# Self-Study: Reading a Minibinder Interface on the Ribonuclease P Protein

One phenylalanine stands out on this target: an exposed aromatic ring on a helix, in a neighbourhood crowded with lysines and arginines. A binder here has to cover greasy surface and answer positive charge at the same time.

The target is the protein component of ribonuclease P from Pseudomonadota, possibly one domain of it. Ribonuclease P trims the leading end of precursor tRNAs.

Target sequence: MGDQSPDVDQADHHFRDAYRLRKTDEYSSVFAFKRAIKGRYLIVHFRPNGGDTARLGVVVAKKLARRAVERNRIKRVVREGFRLQRGTLPALDMIVRLHRPLKDATRTSVHEDLSGLLRRLPG

The binder is a 69-residue minibinder with three helices.

Starting binder sequence: QEEEVVEFDADDADDEEIQILRAFMKIIQALKSFLKRNPGGEVAEYAERIKKQLKKALEEFMAEFFGEQ

The phenylalanine is target Phe31. In the starting design, binder Ile18 and Leu21, both on helix 2, pack against it. Nearby, binder Asp15 and Glu17 pair with target Arg97 and Lys63, while helix 3 of the binder lies along target Thr24 and Tyr27.

All structures, contacts and binding changes here are computed predictions; none has been confirmed by measurement. Each round edits the parent, meaning the best design so far, and an edit set is carried forward only if it is predicted to improve on that parent.

## Round 1: p.Leu58Pro + p.Gln69Glu

Problem: Binder Leu58, on helix 3, packs against target Thr24. Binder Gln69, at the chain's end, only grazes target residues including Arg20, Tyr27 and Lys75. Say whether p.Leu58Pro + p.Gln69Glu raises predicted binding.

Solution: It doesn't; predicted binding falls, and the parent stays. The model finds no reliable placement for the edited binder, so its new contacts can't be read. Proline fits poorly inside a helix, which may be the trouble, though the two edits are not separated.

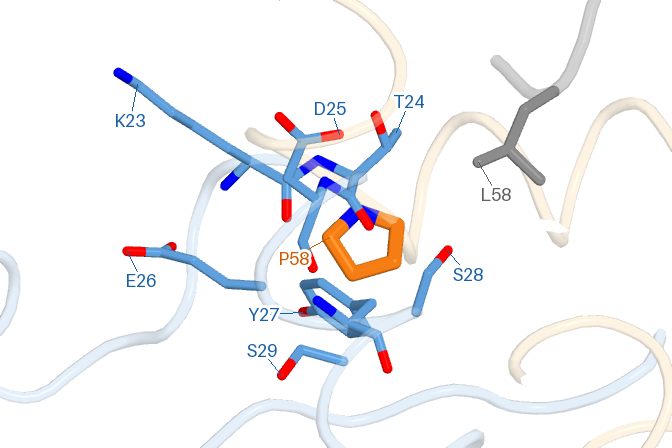
Close-up of p.Leu58Pro laid onto the earlier design's pose, near target Thr24, Asp25 and Tyr27, with the old side chain gray, the new one orange and target residues blue. Here and below, any dashes link polar atoms that lie close in one sampled model; only those that persist from model to model count as bonds in the text.

## Round 2: p.Phe8Leu + p.Asp12Tyr

Problem: Binder Phe8, on helix 1, packs against target Lys34 and Arg35. Binder Asp12, in the loop that follows, holds no target residue consistently. Is p.Phe8Leu + p.Asp12Tyr a gain-of-affinity substitution pair?

Solution: No, predicted affinity is about the same, and the parent stays. Leu8 now packs against target Ala36 and Ile37, and Tyr12 against His45. At position 8 one nonpolar side chain replaces another, which may be why so little changes.

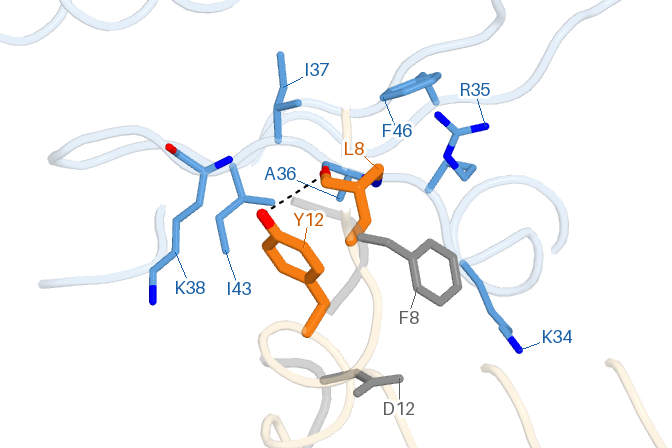
Close-up of p.Phe8Leu and p.Asp12Tyr with target Lys34, Arg35, Ala36, Ile37 and Ile43.

## Round 3: p.Ala10Trp + p.Leu21Met

Problem: Binder Ala10, on helix 1, has no lasting target contact. Binder Leu21, on helix 2, packs against target Phe31. What's the predicted binding outcome of p.Ala10Trp + p.Leu21Met?

Solution: A predicted reduction; the parent stays. The model can't settle how this version docks, so neither new side chain has a trustworthy contact. Tryptophan is far larger than alanine and may not be accommodated at position 10, but the round can't clear methionine of blame.

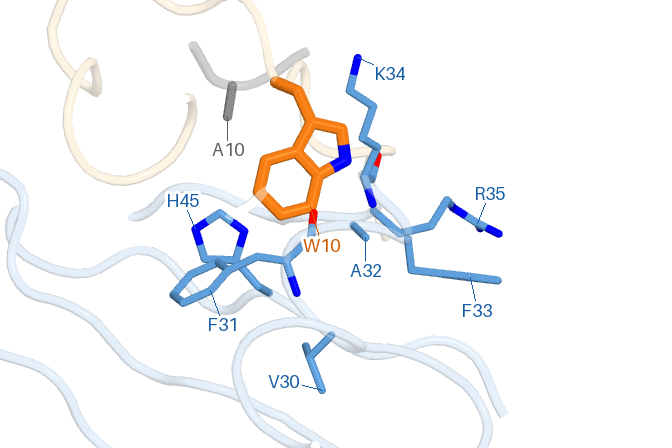
Close-up of p.Ala10Trp laid onto the earlier design's pose, with target Phe31, Lys34, Arg35 and His45.

## Round 4: p.Phe65Trp + p.Gly67Trp

Problem: Binder Phe65, near the end of helix 3, shares a backbone-to-backbone hydrogen bond with target Lys62. Binder Gly67, just beyond the helix, only brushes Lys62. Say whether p.Phe65Trp + p.Gly67Trp raises predicted binding.

Solution: It doesn't; it is predicted to lower it, and the parent stays. The docked position becomes uncertain, so the fate of the Lys62 hydrogen bond is unknown. Two large side chains so close together may crowd this stretch, especially where glycine had none.

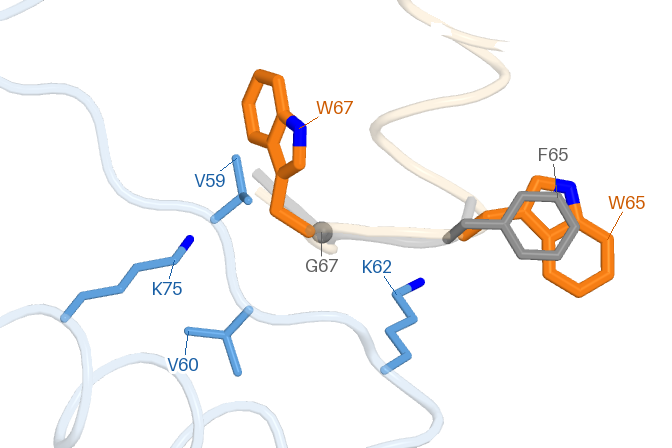
Close-up of p.Phe65Trp and p.Gly67Trp laid onto the earlier design's pose, with target Val59, Val60, Lys62 and Lys75.

## Round 5: p.Leu21Gly + p.Met62Thr

Problem: Binder Leu21 again packs against target Phe31. Binder Met62, on helix 3, packs against target Thr24 and Tyr27. Is p.Leu21Gly + p.Met62Thr a gain-of-affinity substitution pair?

Solution: No, it is predicted to reduce affinity, and the parent stays. No dependable pose emerges from which to read new contacts. Both edits remove nonpolar surface where the binder meets target aromatics, a likely cost, though its split between them is unknown.

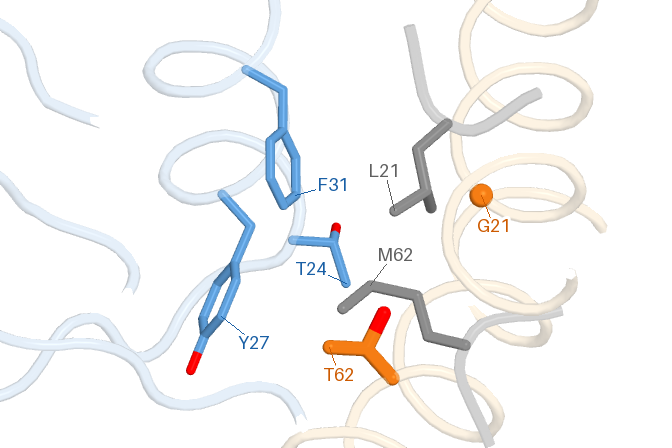
Close-up of p.Leu21Gly and p.Met62Thr with target Thr24, Tyr27 and Phe31.

## Round 6: p.Val6Glu + p.Phe8Arg

Problem: Binder Val6, on helix 1, lightly touches target Ala36 and Ile37. Phe8 packs against Lys34 and Arg35. What's the predicted binding outcome of p.Val6Glu + p.Phe8Arg?

Solution: No meaningful shift is predicted, and the parent stays. Glu6 makes no lasting contact, and Arg8 only skims target Ala36. A negative charge suits this basic surface and a positive one doesn't, so the two edits may offset each other.

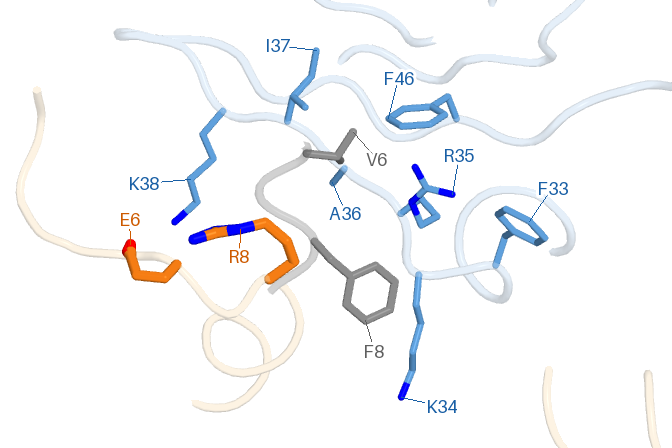
Close-up of p.Val6Glu and p.Phe8Arg with target Lys34, Arg35, Ala36, Ile37 and Phe46.

## Round 7: p.Met25Tyr + p.Met62Phe

Problem: Binder Met25, on helix 2, packs against target Asp25, Ser28, Ser29 and Ala32. Met62 packs against Thr24 and Tyr27. Say whether p.Met25Tyr + p.Met62Phe raises predicted binding.

Solution: It does, by prediction, and both edits pass into the new parent. Tyr25 keeps Ser28, Ser29 and Ala32 but gives up Asp25. Phe62 keeps Thr24 and Tyr27 and adds Val59, while the unedited Phe8 gains Ile43. The added aromatic surface probably helps, though the pair is tested only together.

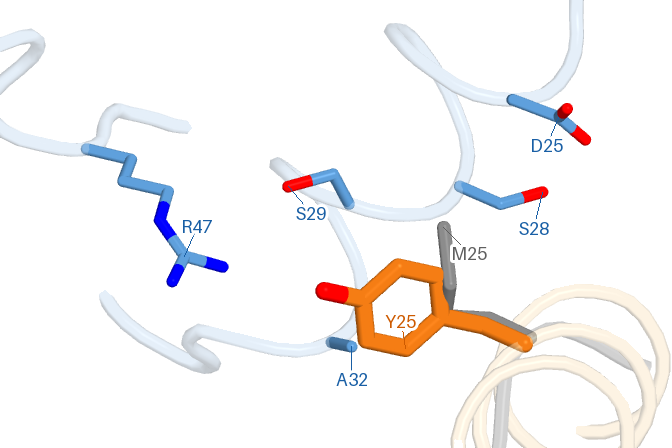
Close-up of p.Met25Tyr with target Asp25, Ser28, Ser29 and Ala32.

## Round 8: p.Glu3His + p.Glu17Trp + p.Glu59Tyr

Problem: Binder Glu3, in the leading loop, has no lasting contact. Glu17, on helix 2, packs against target Lys63 and forms a salt bridge with it. Glu59, on helix 3, barely reaches Thr24. Is p.Glu3His + p.Glu17Trp + p.Glu59Tyr a gain-of-affinity substitution set?

Solution: No, predicted affinity drops, and the parent stays. The model is unsure where the edited binder sits, so new contacts can't be named. Tryptophan has no negative charge to offer Lys63, a plausible part of the loss, but three edits are mixed here.

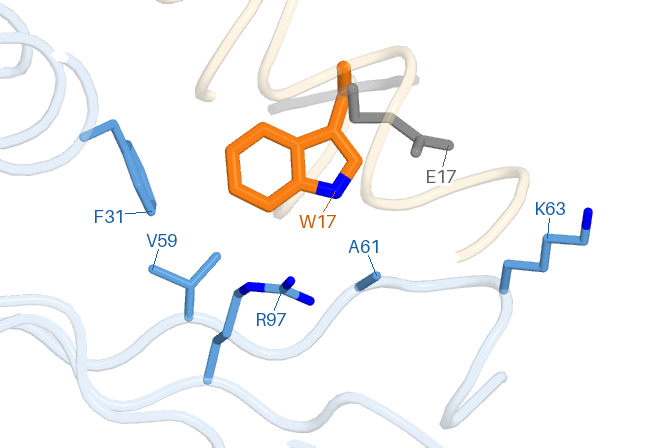
Close-up of p.Glu17Trp with target Phe31, Lys63 and Arg97.

## Round 9: p.Asp9Leu + p.Phe66Tyr + p.Gln69Pro

Problem: Binder Asp9, on helix 1, lightly touches target Lys34. Phe66, at the end of helix 3, packs against Val59 and Ala61. Gln69 grazes Arg22 and Lys75. What's the predicted binding outcome of p.Asp9Leu + p.Phe66Tyr + p.Gln69Pro?

Solution: A predicted improvement; all three edits join the parent. Leu9 packs against target Ala36, Tyr66 keeps both of Phe66's partners, and Pro69 packs against Tyr27 while its backbone hydrogen-bonds to Arg20. There are costs: Phe8 loses Ala36, and binder Arg22 now sits near the equally positive Lys34. The extra nonpolar contact may outweigh them, but no single edit can be credited.

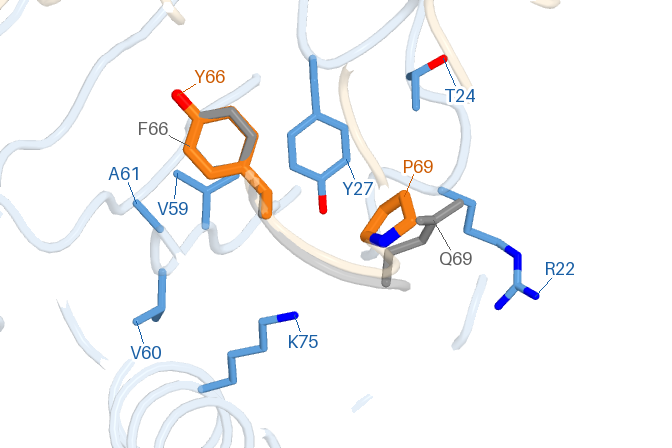
Close-up of p.Phe66Tyr and p.Gln69Pro with target Arg22, Tyr27, Val59 and Ala61.

## Round 10: p.Asp15Tyr + p.Leu58Ser

Problem: In the current parent, binder Asp15, on helix 2, forms salt bridges with target Lys63 and Arg97. Leu58 packs against Thr24 and Asp25. Say whether p.Asp15Tyr + p.Leu58Ser raises predicted binding.

Solution: It does, by prediction, and both edits are carried forward. Surprisingly, the new residues touch less: Tyr15 holds nothing consistently, and Ser58 only skims Thr24 and Ser28. But the whole pose shifts. Unedited Asp12 now forms salt bridges with target Lys38 and Arg97, and the backbone of Ala13 hydrogen-bonds to Lys63. These new charge pairs may repay the lost ones.

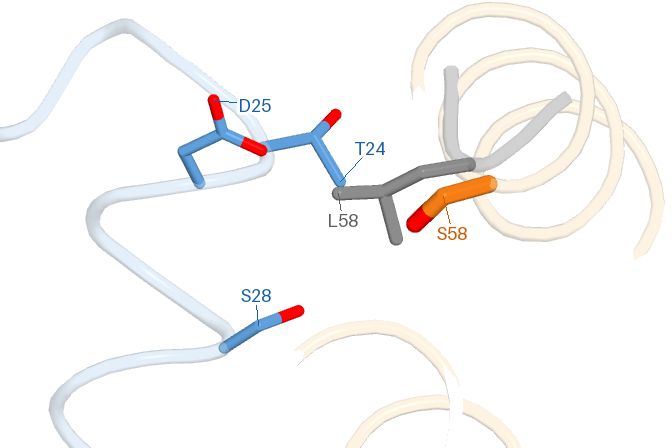
Close-up of p.Leu58Ser with target Thr24, Asp25 and Ser28.

## Round 11: p.Glu17Asp + p.Ile18Gly + p.Tyr66Leu

Problem: Glu17 holds its salt bridge with target Lys63. Ile18, beside it on helix 2, packs against Phe31 and Arg97. Tyr66 packs against Val59 and Ala61. Is p.Glu17Asp + p.Ile18Gly + p.Tyr66Leu a gain-of-affinity substitution set?

Solution: No, a large loss of affinity is predicted, and the parent stays. Asp17 keeps the salt bridge, but Gly18 barely meets Phe31 and Leu66 keeps only Val59. The pose shifts again, costing Asp12 its bridge to Lys38 and Ala13 its contacts with Lys63 and Leu64. Glycine's missing side chain probably contributes, though the edits are not isolated.

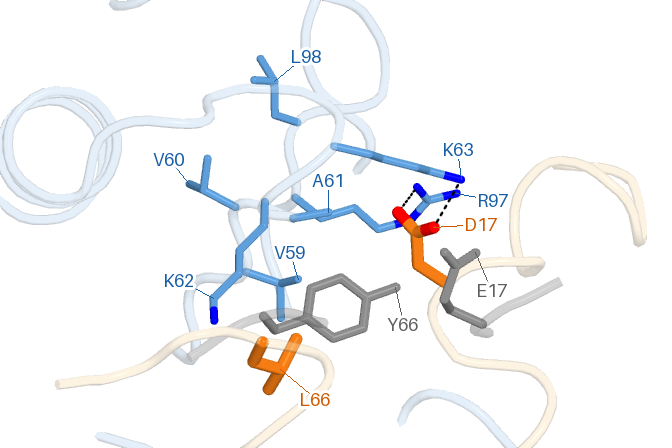
Close-up of p.Glu17Asp and p.Tyr66Leu with target Val59, Ala61, Lys63 and Arg97.

## Round 12: p.Ala13Trp + p.Ser58Tyr

Problem: Binder Ala13, in the loop between helices 1 and 2, hydrogen-bonds through its backbone to target Lys63 and packs against Leu64. Ser58 only skims Thr24 and Ser28. What's the predicted binding outcome of p.Ala13Trp + p.Ser58Tyr?

Solution: A large predicted reduction; the parent stays. Yet the contacts mostly grow. Trp13 keeps Lys63 and Leu64, adds Arg100 and Pro101, and shares a backbone-to-backbone hydrogen bond with His99. Tyr58 packs against Thr24, Val5 gains Lys34, and Phe8 gains Ala36 and Ile37; only Phe62's hold on Thr24 is lost. These contacts don't explain the result, a reminder that more touching is not always better.

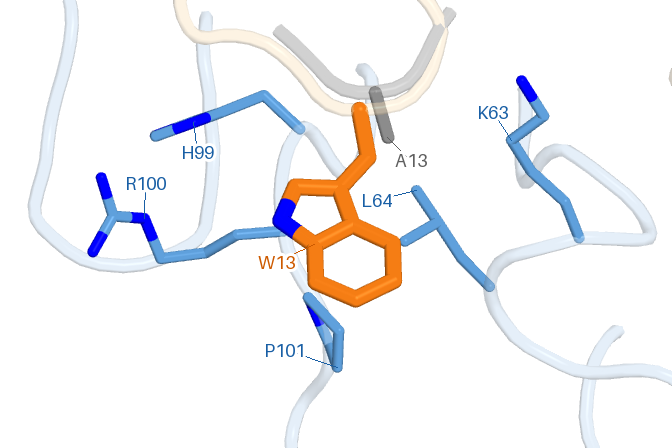
Close-up of p.Ala13Trp with target Lys63, Leu64, His99, Arg100 and Pro101.

## Round 13: p.Asp12Gln + p.Phe62Tyr

Problem: Asp12 forms salt bridges with target Lys38 and Arg97. Phe62 packs against Thr24, Tyr27 and Val59. Say whether p.Asp12Gln + p.Phe62Tyr raises predicted binding.

Solution: It doesn't; predicted binding falls far below the parent, which stays. Gln12 hydrogen-bonds to Arg97 and packs against Ile43 and His99, while Tyr62 loses Val59. Glutamine is neutral and can't form Asp12's salt bridges, a likely share of the cost, but the tyrosine edit may matter too.

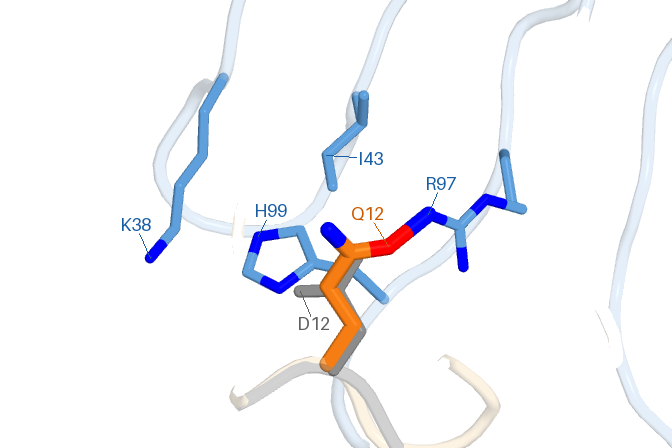
Close-up of p.Asp12Gln with target Lys38, Ile43, Arg97 and His99.

## Round 14: p.Glu7Asn + p.Phe62Asp

Problem: Binder Glu7, on helix 1, packs against target Ala36 and hydrogen-bonds to His45. Phe62 holds Thr24, Tyr27 and Val59. Is p.Glu7Asn + p.Phe62Asp a gain-of-affinity substitution pair?

Solution: No, affinity is predicted to be far lower, and the parent stays. The predicted docking is too uncertain to assign contacts. Aspartate is small and charged where a nonpolar ring had packed, which probably hurts; the share due to Asn7 is unknown.

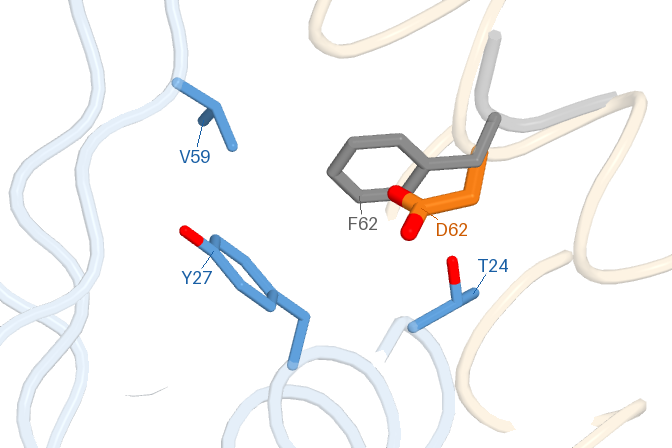
Close-up of p.Phe62Asp laid onto the earlier design's pose, with target Thr24, Tyr27 and Val59.

## Round 15: p.Glu3Ile + p.Val6Glu

Problem: Glu3, in the leading loop, and Val6, on helix 1, both lack a lasting target contact in the parent. What's the predicted binding outcome of p.Glu3Ile + p.Val6Glu?

Solution: An improvement is predicted, and both edits enter the parent. Ile3 packs against target Arg35, Ala36 and Phe46; Glu6 just touches Lys34. Val5 gains Lys34, while Ala13 loses Leu64. Isoleucine's nonpolar side chain suits Ala36 and Phe46, so it may drive the gain, but Glu6 arrives with it.

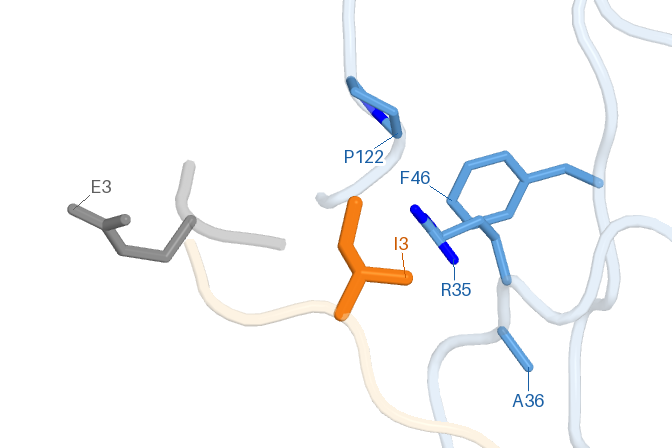
Close-up of p.Glu3Ile, with the old binder laid onto the new pose, near target Arg35, Ala36, Phe46 and Pro122.

## Round 16: p.Glu17Asp + p.Pro69Gln

Problem: Glu17 forms its salt bridge with target Lys63, and Pro69 packs against Tyr27. Say whether p.Glu17Asp + p.Pro69Gln raises predicted binding.

Solution: It doesn't; predicted binding is about level, and the parent stays. Asp17 still bridges to Lys63, and Gln69 still packs against Tyr27. Aspartate carries the same charge as glutamate, which fits the flat result.

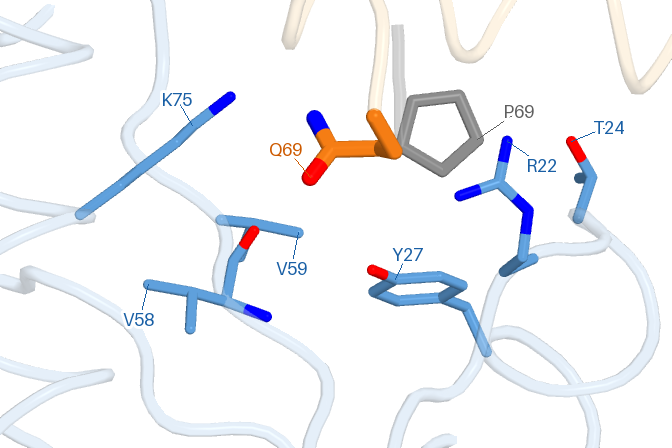
Close-up of p.Pro69Gln with target Arg22, Tyr27, Val59 and Lys75.

## The Best Design

The overall best is the parent set in Round 15, predicted to bind far better than the starting design.

Best binder sequence: QEIEVEEFLADDADYEEIQILRAFYKIIQALKSFLKRNPGGEVAEYAERIKKQLKKASEEFFAEFYGEP

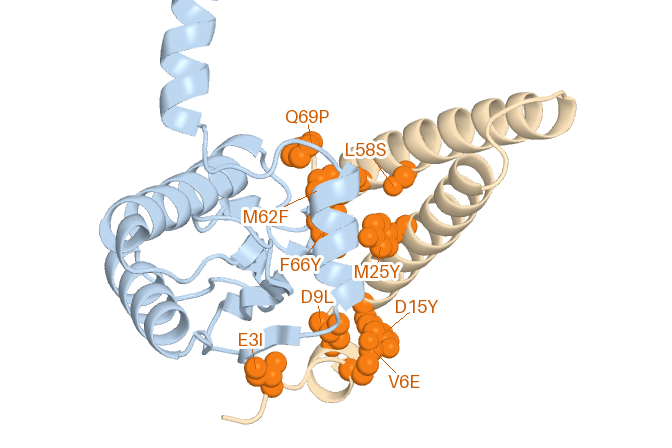
The whole final complex, target pale blue and binder pale orange, with side chains that differ from the start shown as orange spheres.

## What This Target Wants from a Binder

The predictions favor a nonpolar core over target Phe31. Leu21 and Ile18 supply it, and every set that replaces either one is predicted to be worse, though always with other edits present.

Beside that core, target Thr24, Tyr27 and Val59 favor phenylalanine at binder position 62. Sets with threonine, tyrosine or aspartate there all lose ground, again in company. Tyrosine at 25 and tyrosine at 66 belong to improved sets, so aromatic side chains look suitable there. On the target's strand, Ala36 and Phe46 appear to welcome isoleucine at position 3.

Around this greasy surface, the basic residues favor well-placed acids. Position 17 seems to need a negative charge for Lys63, and aspartate can serve as well as glutamate. Asp12 matters once it reaches Arg97; before that, replacing it in a pair changes little. Not every acid is needed, since Asp15 is given up within an improved pair.

Some positions look forgiving. Position 8 accepts leucine or arginine in sets that come out level, and position 69 accepts proline or glutamine. Position 58 does well with serine in one pair, while sets with proline or tyrosine there do worse.

The predictions advise against tryptophan at positions 10, 13, 17, 65 and 67, glycine at 18 or 21, and charge at 62. Because edits were always tested in groups, these are leanings to test one at a time, not settled rules.